Recognition of a Brevibacillus Pleckstrin homology domain by a helical minibinder

The surface covered by the binder was a largely nonpolar patch on a bacterial Pleckstrin homology domain-containing protein from Brevibacillus. It brought together a short helical stretch, neighboring strands and several loops, with charged side chains among the aromatic and aliphatic ones.

The target sequence was: MDVSRTIQFGPSECTLALSGWRAVIAFENRITMPYRFIKHVQVDSFTPEPGTLRMPGTEIPFSSTYAGRFLYGNDWYFLSFERTNHLLLLDLEGHAKYRKIVVQVENPTEIAVTLQQHLLAQHE

The starting binder, of 94 residues, was: NFSKKEIKRLKKLYKELEKKLEEIYEKNKDKMSDFEKEVYKVLYEAVKYALEMKDSKEFEILTQFAVSMMDKLKDSEPFSELGDLEKEIIKAMQ

Folding the sequences together gives this model.
Amino acid sequence: MDVSRTIQFGPSECTLALSGWRAVIAFENRITMPYRFIKHVQVDSFTPEPGTLRMPGTEIPFSSTYAGRFLYGNDWYFLSFERTNHLLLLDLEGHAKYRKIVVQVENPTEIAVTLQQHLLAQHE
Amino acid sequence: NFSKKEIKRLKKLYKELEKKLEEIYEKNKDKMSDFEKEVYKVLYEAVKYALEMKDSKEFEILTQFAVSMMDKLKDSEPFSELGDLEKEIIKAMQ
Repeated sequence: MDVSRTIQFGPSECTLALSGWRAVIAFENRITMPYRFIKHVQVDSFTPEPGTLRMPGTEIPFSSTYAGRFLYGNDWYFLSFERTNHLLLLDLEGHAKYRKIVVQVENPTEIAVTLQQHLLAQHE
Repeated sequence: NFSKKEIKRLKKLYKELEKKLEEIYEKNKDKMSDFEKEVYKVLYEAVKYALEMKDSKEFEILTQFAVSMMDKLKDSEPFSELGDLEKEIIKAMQ
């Protein structure tokens, strides 16, 4: 079981926690997201075309590896993954840093279901 | 993928890089910018992970990350000494 990327669920917010070298190359170890800012949750593929993501994050497209903060169009994304399928995708509105989070986690479908339950409890 | 010979050579260069980064930081920590300190910190940590990394794909990811961070520092005066070592690492990746 790889626990280098986990979602910690609180009563009004969840936290993406990164550890190990994955936190290092992403320049980030914790992202806190109030549930009211999470507008859409899905498990899907995400394959950026080479050159469409802008600095400062690190992309290694041949290895399907993306880490850190990226400007995509006019929006800030946080990416942390080493494969392009079965990713947890979170669409955010009102978050201080990011419009979208795309992360590789263990059991992404179970996490997505749990998130949806928290979002429904918030009536948003 | 890196060969076993390439990984062995790169780990030797990583040991040199680890030592050089420690020396640069000790000499320059009071005059480094916040940006330089942040990039130094992640580069140093990546080097330490790479020295113990057994998986060749993860080692390659860490090596490409390390080169990217050295590129960000290469024009910064405290880190001008890294240029030769960066060139050696890039050559060893080929």

The target's helix supplied W21, R22, V24 and I25, its strands T58, E59, I60 and T65, and its loops G20, F27, P61 and E82. The binder met this surface with its second and third helices. All structures and effects described here came from computation, not from experiment. Each mutant was compared with the parent, meaning the best design found up to that point.

Changing L to A at position 62, in the binder's third helix, was predicted to make it bind far worse. L62 had rested against the target's W21, and the mutant could not be placed on the target with confidence. Alanine probably left too little hydrocarbon to cover the broad indole ring. The starting design remained the parent.

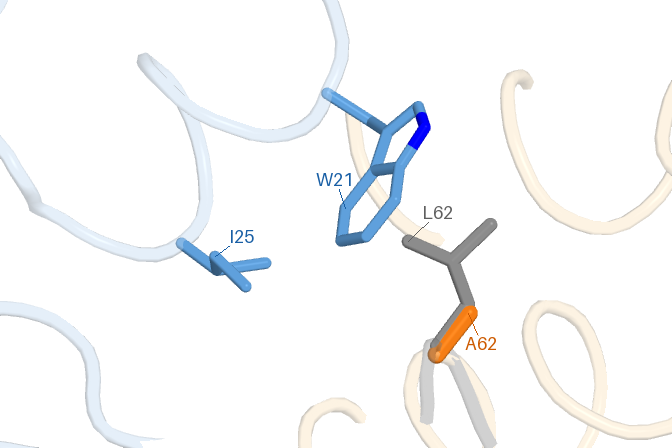
L to A at binder position 62, overlaid on the parent's pose near W21 and I25, with the old side chain gray, the new one orange and target residues blue. Each close-up shows one of several predicted models, with close polar atoms joined by dashes; some don't hold up in repeat predictions, and the text doesn't count them.

Taken together, Y to N at position 49 and K to E at position 57 appeared in the model to disfavor binding strongly. Y49, in the second helix, had lain across the target's G20, W21 and V24, while K57, in the third, had only brushed its S63 and E82. No reliable complex emerged, and the pair was dropped. Either the loss of the ring or a new negative charge near E82 could have been responsible.

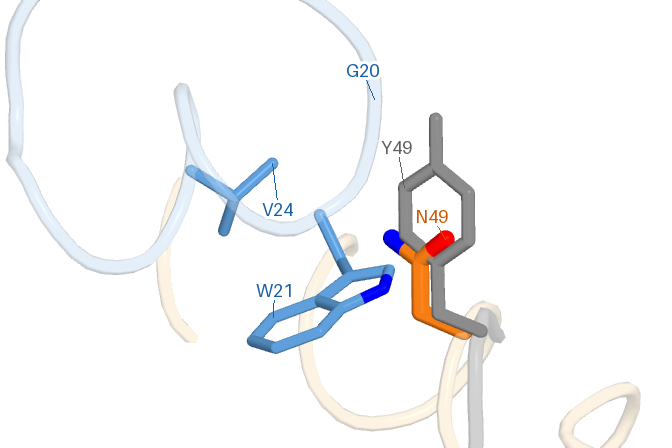
Y to N at binder position 49, overlaid on the parent's pose near the target's G20, W21 and V24.

Introducing E to K at position 38 increased the binder's predicted affinity. In the second helix, the glutamate had leaned on the target's F27, whereas the lysine only grazed it. The contacts therefore did not explain the gain, although a positive charge may suit the surroundings of an aromatic ring better than a carboxylate does. This mutant became the parent.

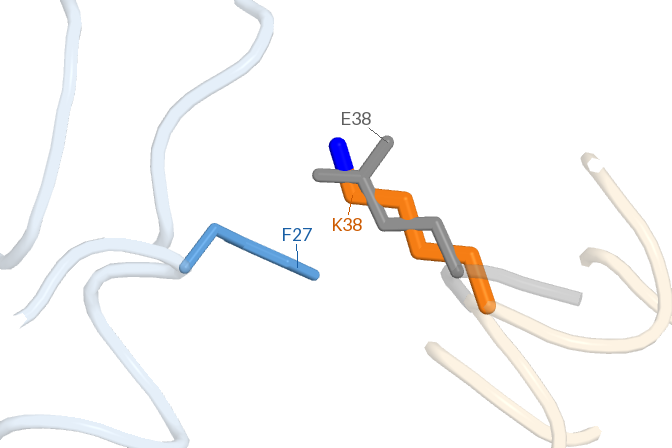
E to K at binder position 38, beside the target's F27.

The effect of I to K at position 61 was a large reduction in modelled binding. The isoleucine, in the third helix, had sat against the target's W21 and T65, and with lysine the binder's placement became uncertain. In this parent, a flexible, charged side chain apparently could not make up for the lost nonpolar fit. The mutation was not kept.

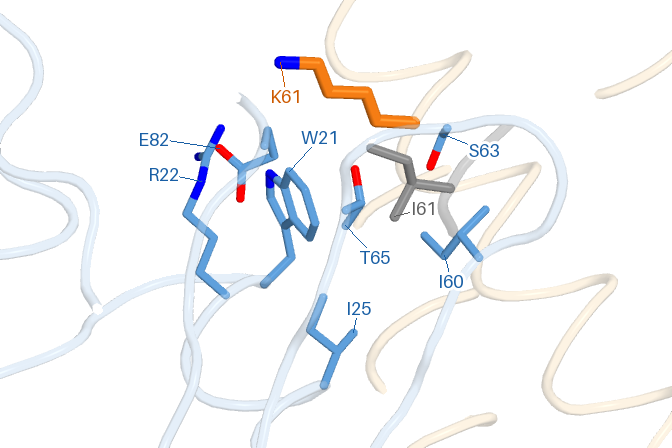
I to K at binder position 61, among target residues including W21, I60, T65 and E82.

Combining Y to S at position 49 with K to T at position 57 was predicted to make the design bind far worse. In the current parent, Y49 covered the target's G20, W21 and V24, and K57 donated a hydrogen bond to the backbone of its E82. The mutant, which was discarded, had no dependable binding geometry. Both replacements were probably too short to reach those partners, but their effects could not be separated.

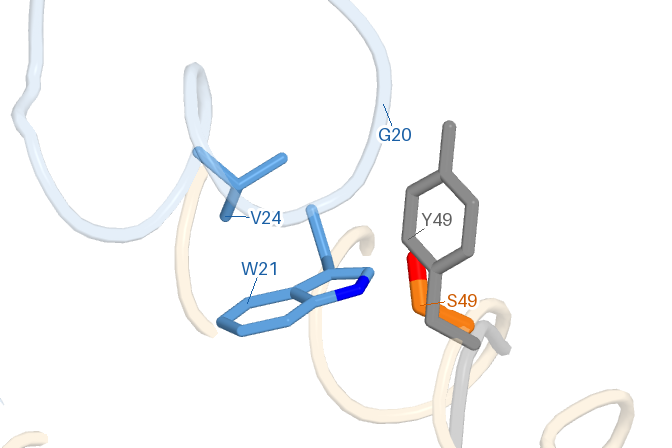
Y to S at binder position 49, with the target's G20, W21 and V24.

On its own, E to Y at position 45 appeared to disfavor binding in the calculation. Both side chains met the target's V24 from the second helix, and the mutant even gained a contact between binder M53 and target W21. Nothing in these contacts accounted for the decline, though the bulky ring may have nudged the helix out of its preferred position. Glutamate was retained.

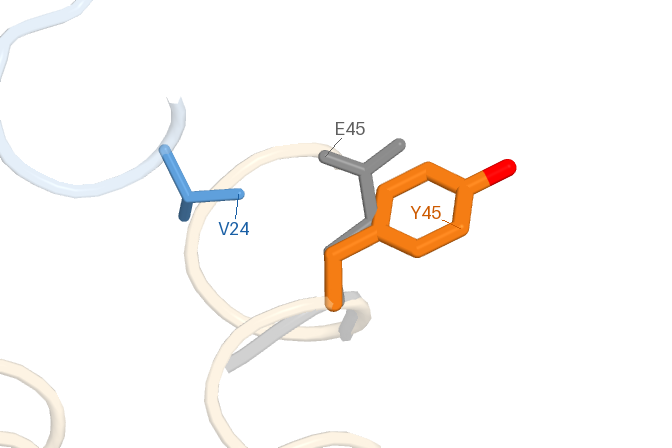
E to Y at binder position 45, next to the target's V24.

Introducing M to Q at position 69 raised the computed affinity. The methionine, in the third helix, had pressed against the target's F27, while the glutamine made only glancing contact. The benefit thus did not seem to come from tighter packing, and a polar group of similar reach may simply have suited a partly exposed site. Q69 joined K38 in the new parent.

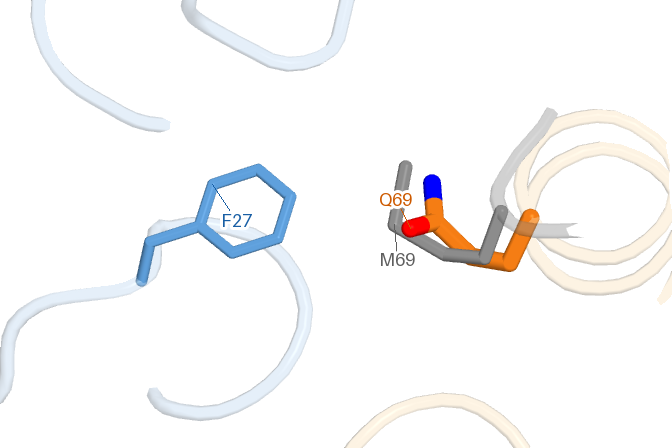
M to Q at binder position 69, beside the target's F27.

What L to I at position 51 did to predicted binding was essentially nothing. Neither residue at this second-helix site made lasting contact with the target, so an exchange of isomers plausibly mattered little. A hydrogen bond appeared between binder E58 and target W21 without evident benefit, and the parent was unchanged.

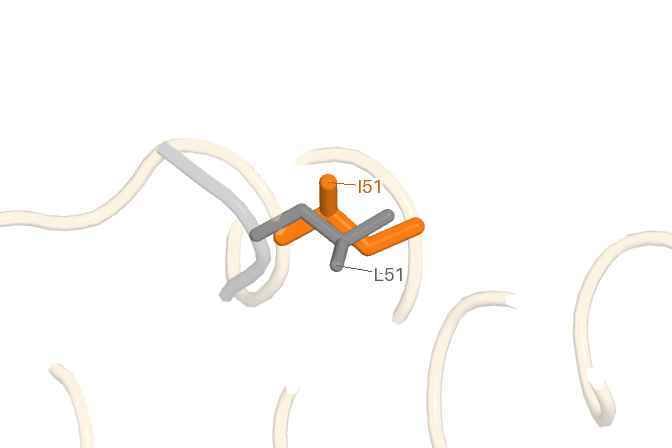
L to I at binder position 51, with no target residue near enough to be drawn.

With E changed to D at position 58, the design was predicted to bind much as before. The glutamate, in the third helix, had lain against the target's W21 and formed a salt bridge with its R22. The shorter aspartate kept the W21 contact but lost the bridge, which suggested that the ion pair contributed little, as is common for those exposed to water. The parent kept E58.

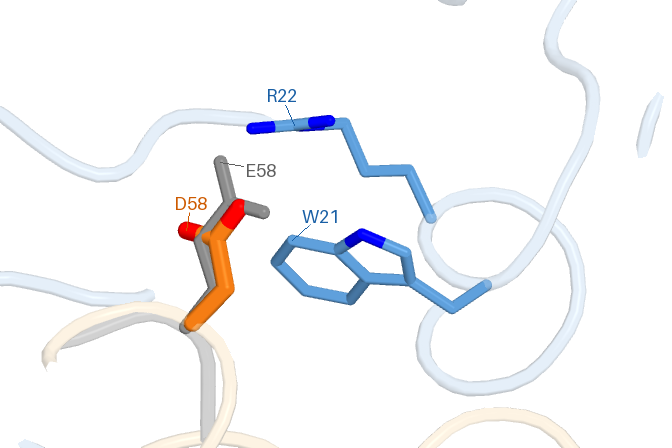
E to D at binder position 58, with the target's W21 and R22.

Together, E to D at position 58 and G to N at position 83 appeared neutral for modelled binding. D58 again touched the target's W21 without pairing with R22. Position 83, in the binder's fourth helix, had no persistent partner on the target as either glycine or asparagine. The result matched that of the aspartate alone, and neither mutation was adopted.

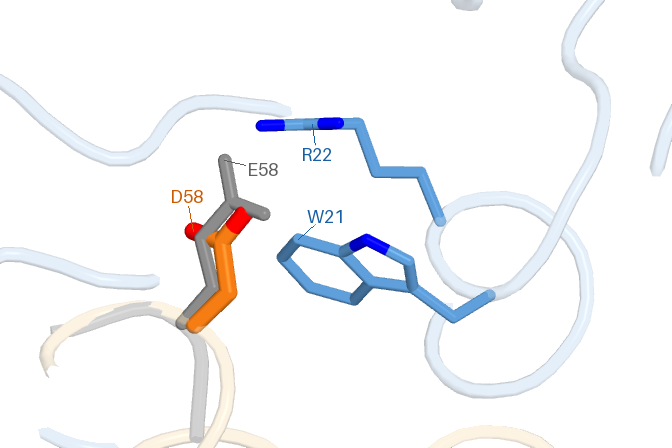
E to D at binder position 58 in the double mutant, near the target's W21 and R22.

Introducing Y to V at position 49 sharply decreased the predicted affinity. Without the ring that had spanned the target's G20, W21 and V24, no trustworthy complex was obtained. This mutant showed that replacing the tyrosine was enough to cause a large loss, even with K57 intact. Since nonpolar valine fared poorly, as had the mutants carrying asparagine and serine, the site probably needed a large, flat side chain. Y49 stayed.

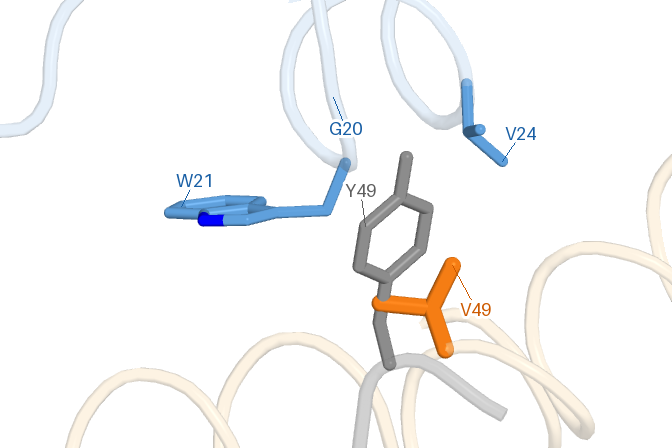
Y to V at binder position 49, facing the target's G20, W21 and V24.

The effect of I to L at position 61 was to reduce computed binding greatly. Isoleucine had contacted the target's W21, S63, T65 and E82, but leucine met I60 instead. Elsewhere, binder V42 lost target V24 and binder K57 lost its hydrogen bond to the E82 backbone, while binder M53 reached W21. The different branching seemed to have shifted the whole interface, and the mutant was set aside.

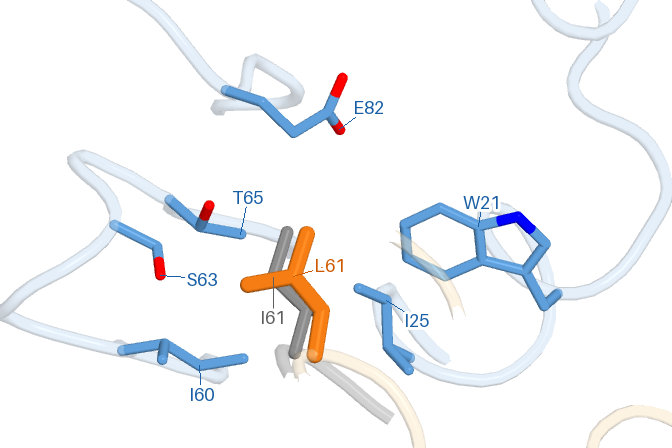
I to L at binder position 61, among target residues including W21, I60, S63, T65 and E82.

Changing Q to N at position 69 was predicted to make the design bind far worse. Both amides only skimmed the target's F27, so the contacts offered no explanation. Asparagine is shorter and less suited to a helix than either glutamine or methionine, and it may have unsettled this part of the third helix. Q69 was kept.

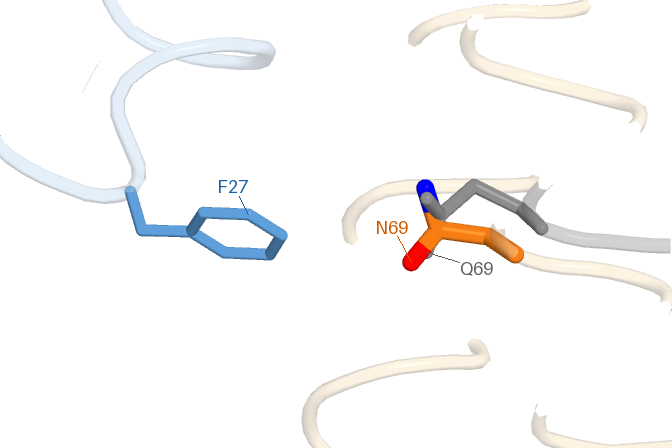
Q to N at binder position 69, near the target's F27.

As a pair, Q to K at position 64 and K to L at position 72, both in the third helix, appeared strongly unfavorable for modelled binding. K64 lay against the target's I60, as the glutamine had, while L72 lacked the lysine's faint contact with F27. The hydrogen bond from binder K57 to the target's E82 backbone also disappeared. The loss could not be assigned to either mutation, and neither went forward.

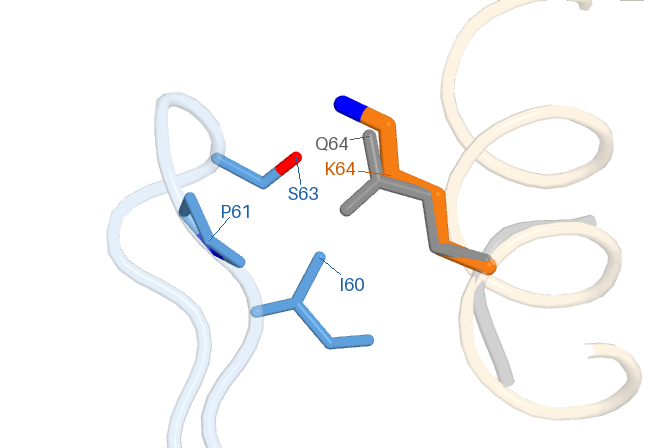
Q to K at binder position 64, with the target's I60, P61 and S63.

Introducing V to A at position 42 along with S to Q at position 68 increased the predicted affinity. In the second helix, A42 kept the valine's contact with target F27 but gave up V24. In the third, S68 had found no regular partner, whereas the longer Q68 formed a hydrogen bond to the backbone of target E59. Binder K38 also settled against F27, and binder E58 made a hydrogen bond to W21. A closer approach and the new backbone bond may both have helped, but neither mutation was tested alone. Both entered the parent.

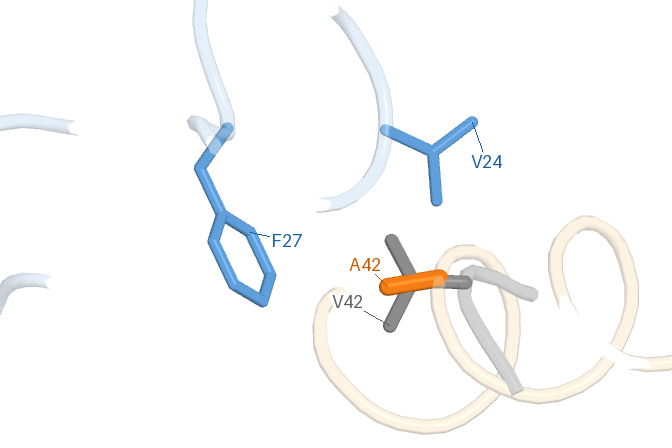
V to A at binder position 42, with the target's V24 and F27.

In this parent, I to K at position 61 did essentially nothing to predicted binding. Isoleucine had contacted the target's W21 and T65. The lysine laid its chain along W21 and I60, made a hydrogen bond to T65 and formed a salt bridge with E82. The same mutation had earlier been very costly, so the intervening changes may have steadied the complex enough for lysine to find compensating partners. With no advantage gained, I61 was retained.

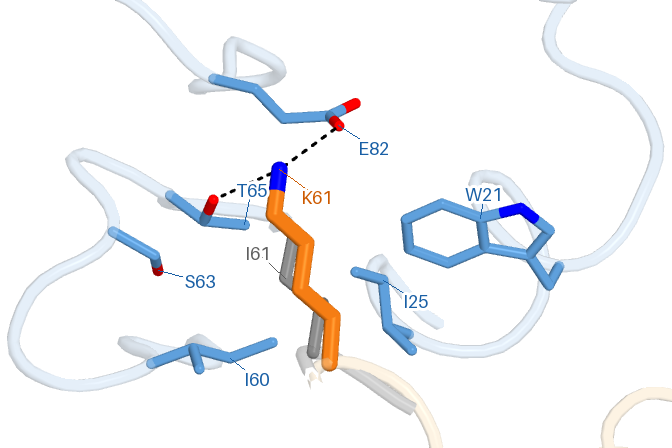
I to K at binder position 61, surrounded by target residues including W21, I60, T65 and E82.

With K changed to R at position 72, the design was expected to bind about equally well. The lysine had no lasting contact in this parent, and arginine just reached the target's F27. Keeping the charge at the margin of the interface apparently altered little, and the mutation was not adopted.

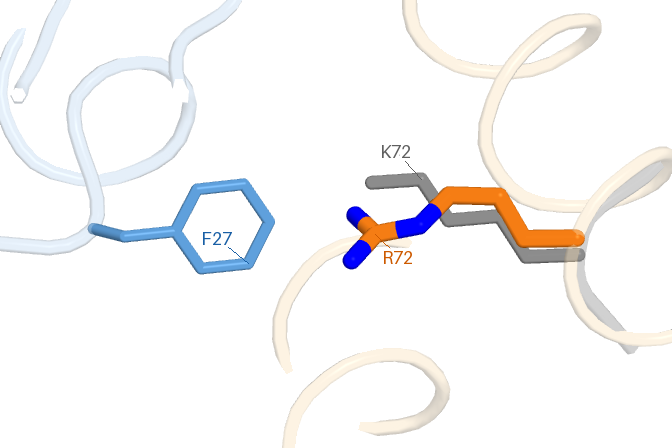
K to R at binder position 72, near the target's F27.

The best design overall carried E to K at position 38, V to A at position 42, S to Q at position 68 and M to Q at position 69. Its interface was modelled with confidence, and it was predicted to bind far better than the starting design.

Its sequence was: NFSKKEIKRLKKLYKELEKKLEEIYEKNKDKMSDFEKKVYKALYEAVKYALEMKDSKEFEILTQFAVQQMDKLKDSEPFSELGDLEKEIIKAMQ

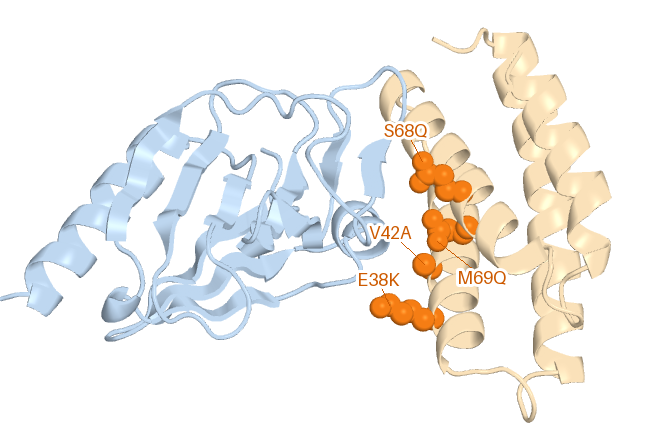
The final complex, with the target pale blue, the binder pale orange and the side chains that differ from the start shown as orange spheres.

The predictions favored a binder that enclosed the target's W21 with well-fitted side chains: a large aromatic at position 49, leucine rather than alanine at 62, and isoleucine at 61, where lysine was tolerated only in the final background. Binder F65 lay over the target's V24, I25, F27 and T58, and Q64 against its I60, but F65 was never varied and Q64 never alone. Toward F27, the models preferred lysine at 38 and glutamine at 69, together with the pairing of a small alanine at 42 and a glutamine at 68 that could reach the E59 backbone. Either acidic residue served at 58, and the salt bridge to R22 appeared dispensable. The changes to avoid were shrinking positions 49 or 62, leucine at 61, tyrosine at 45, asparagine at 69, and lysine at 64 combined with leucine at 72.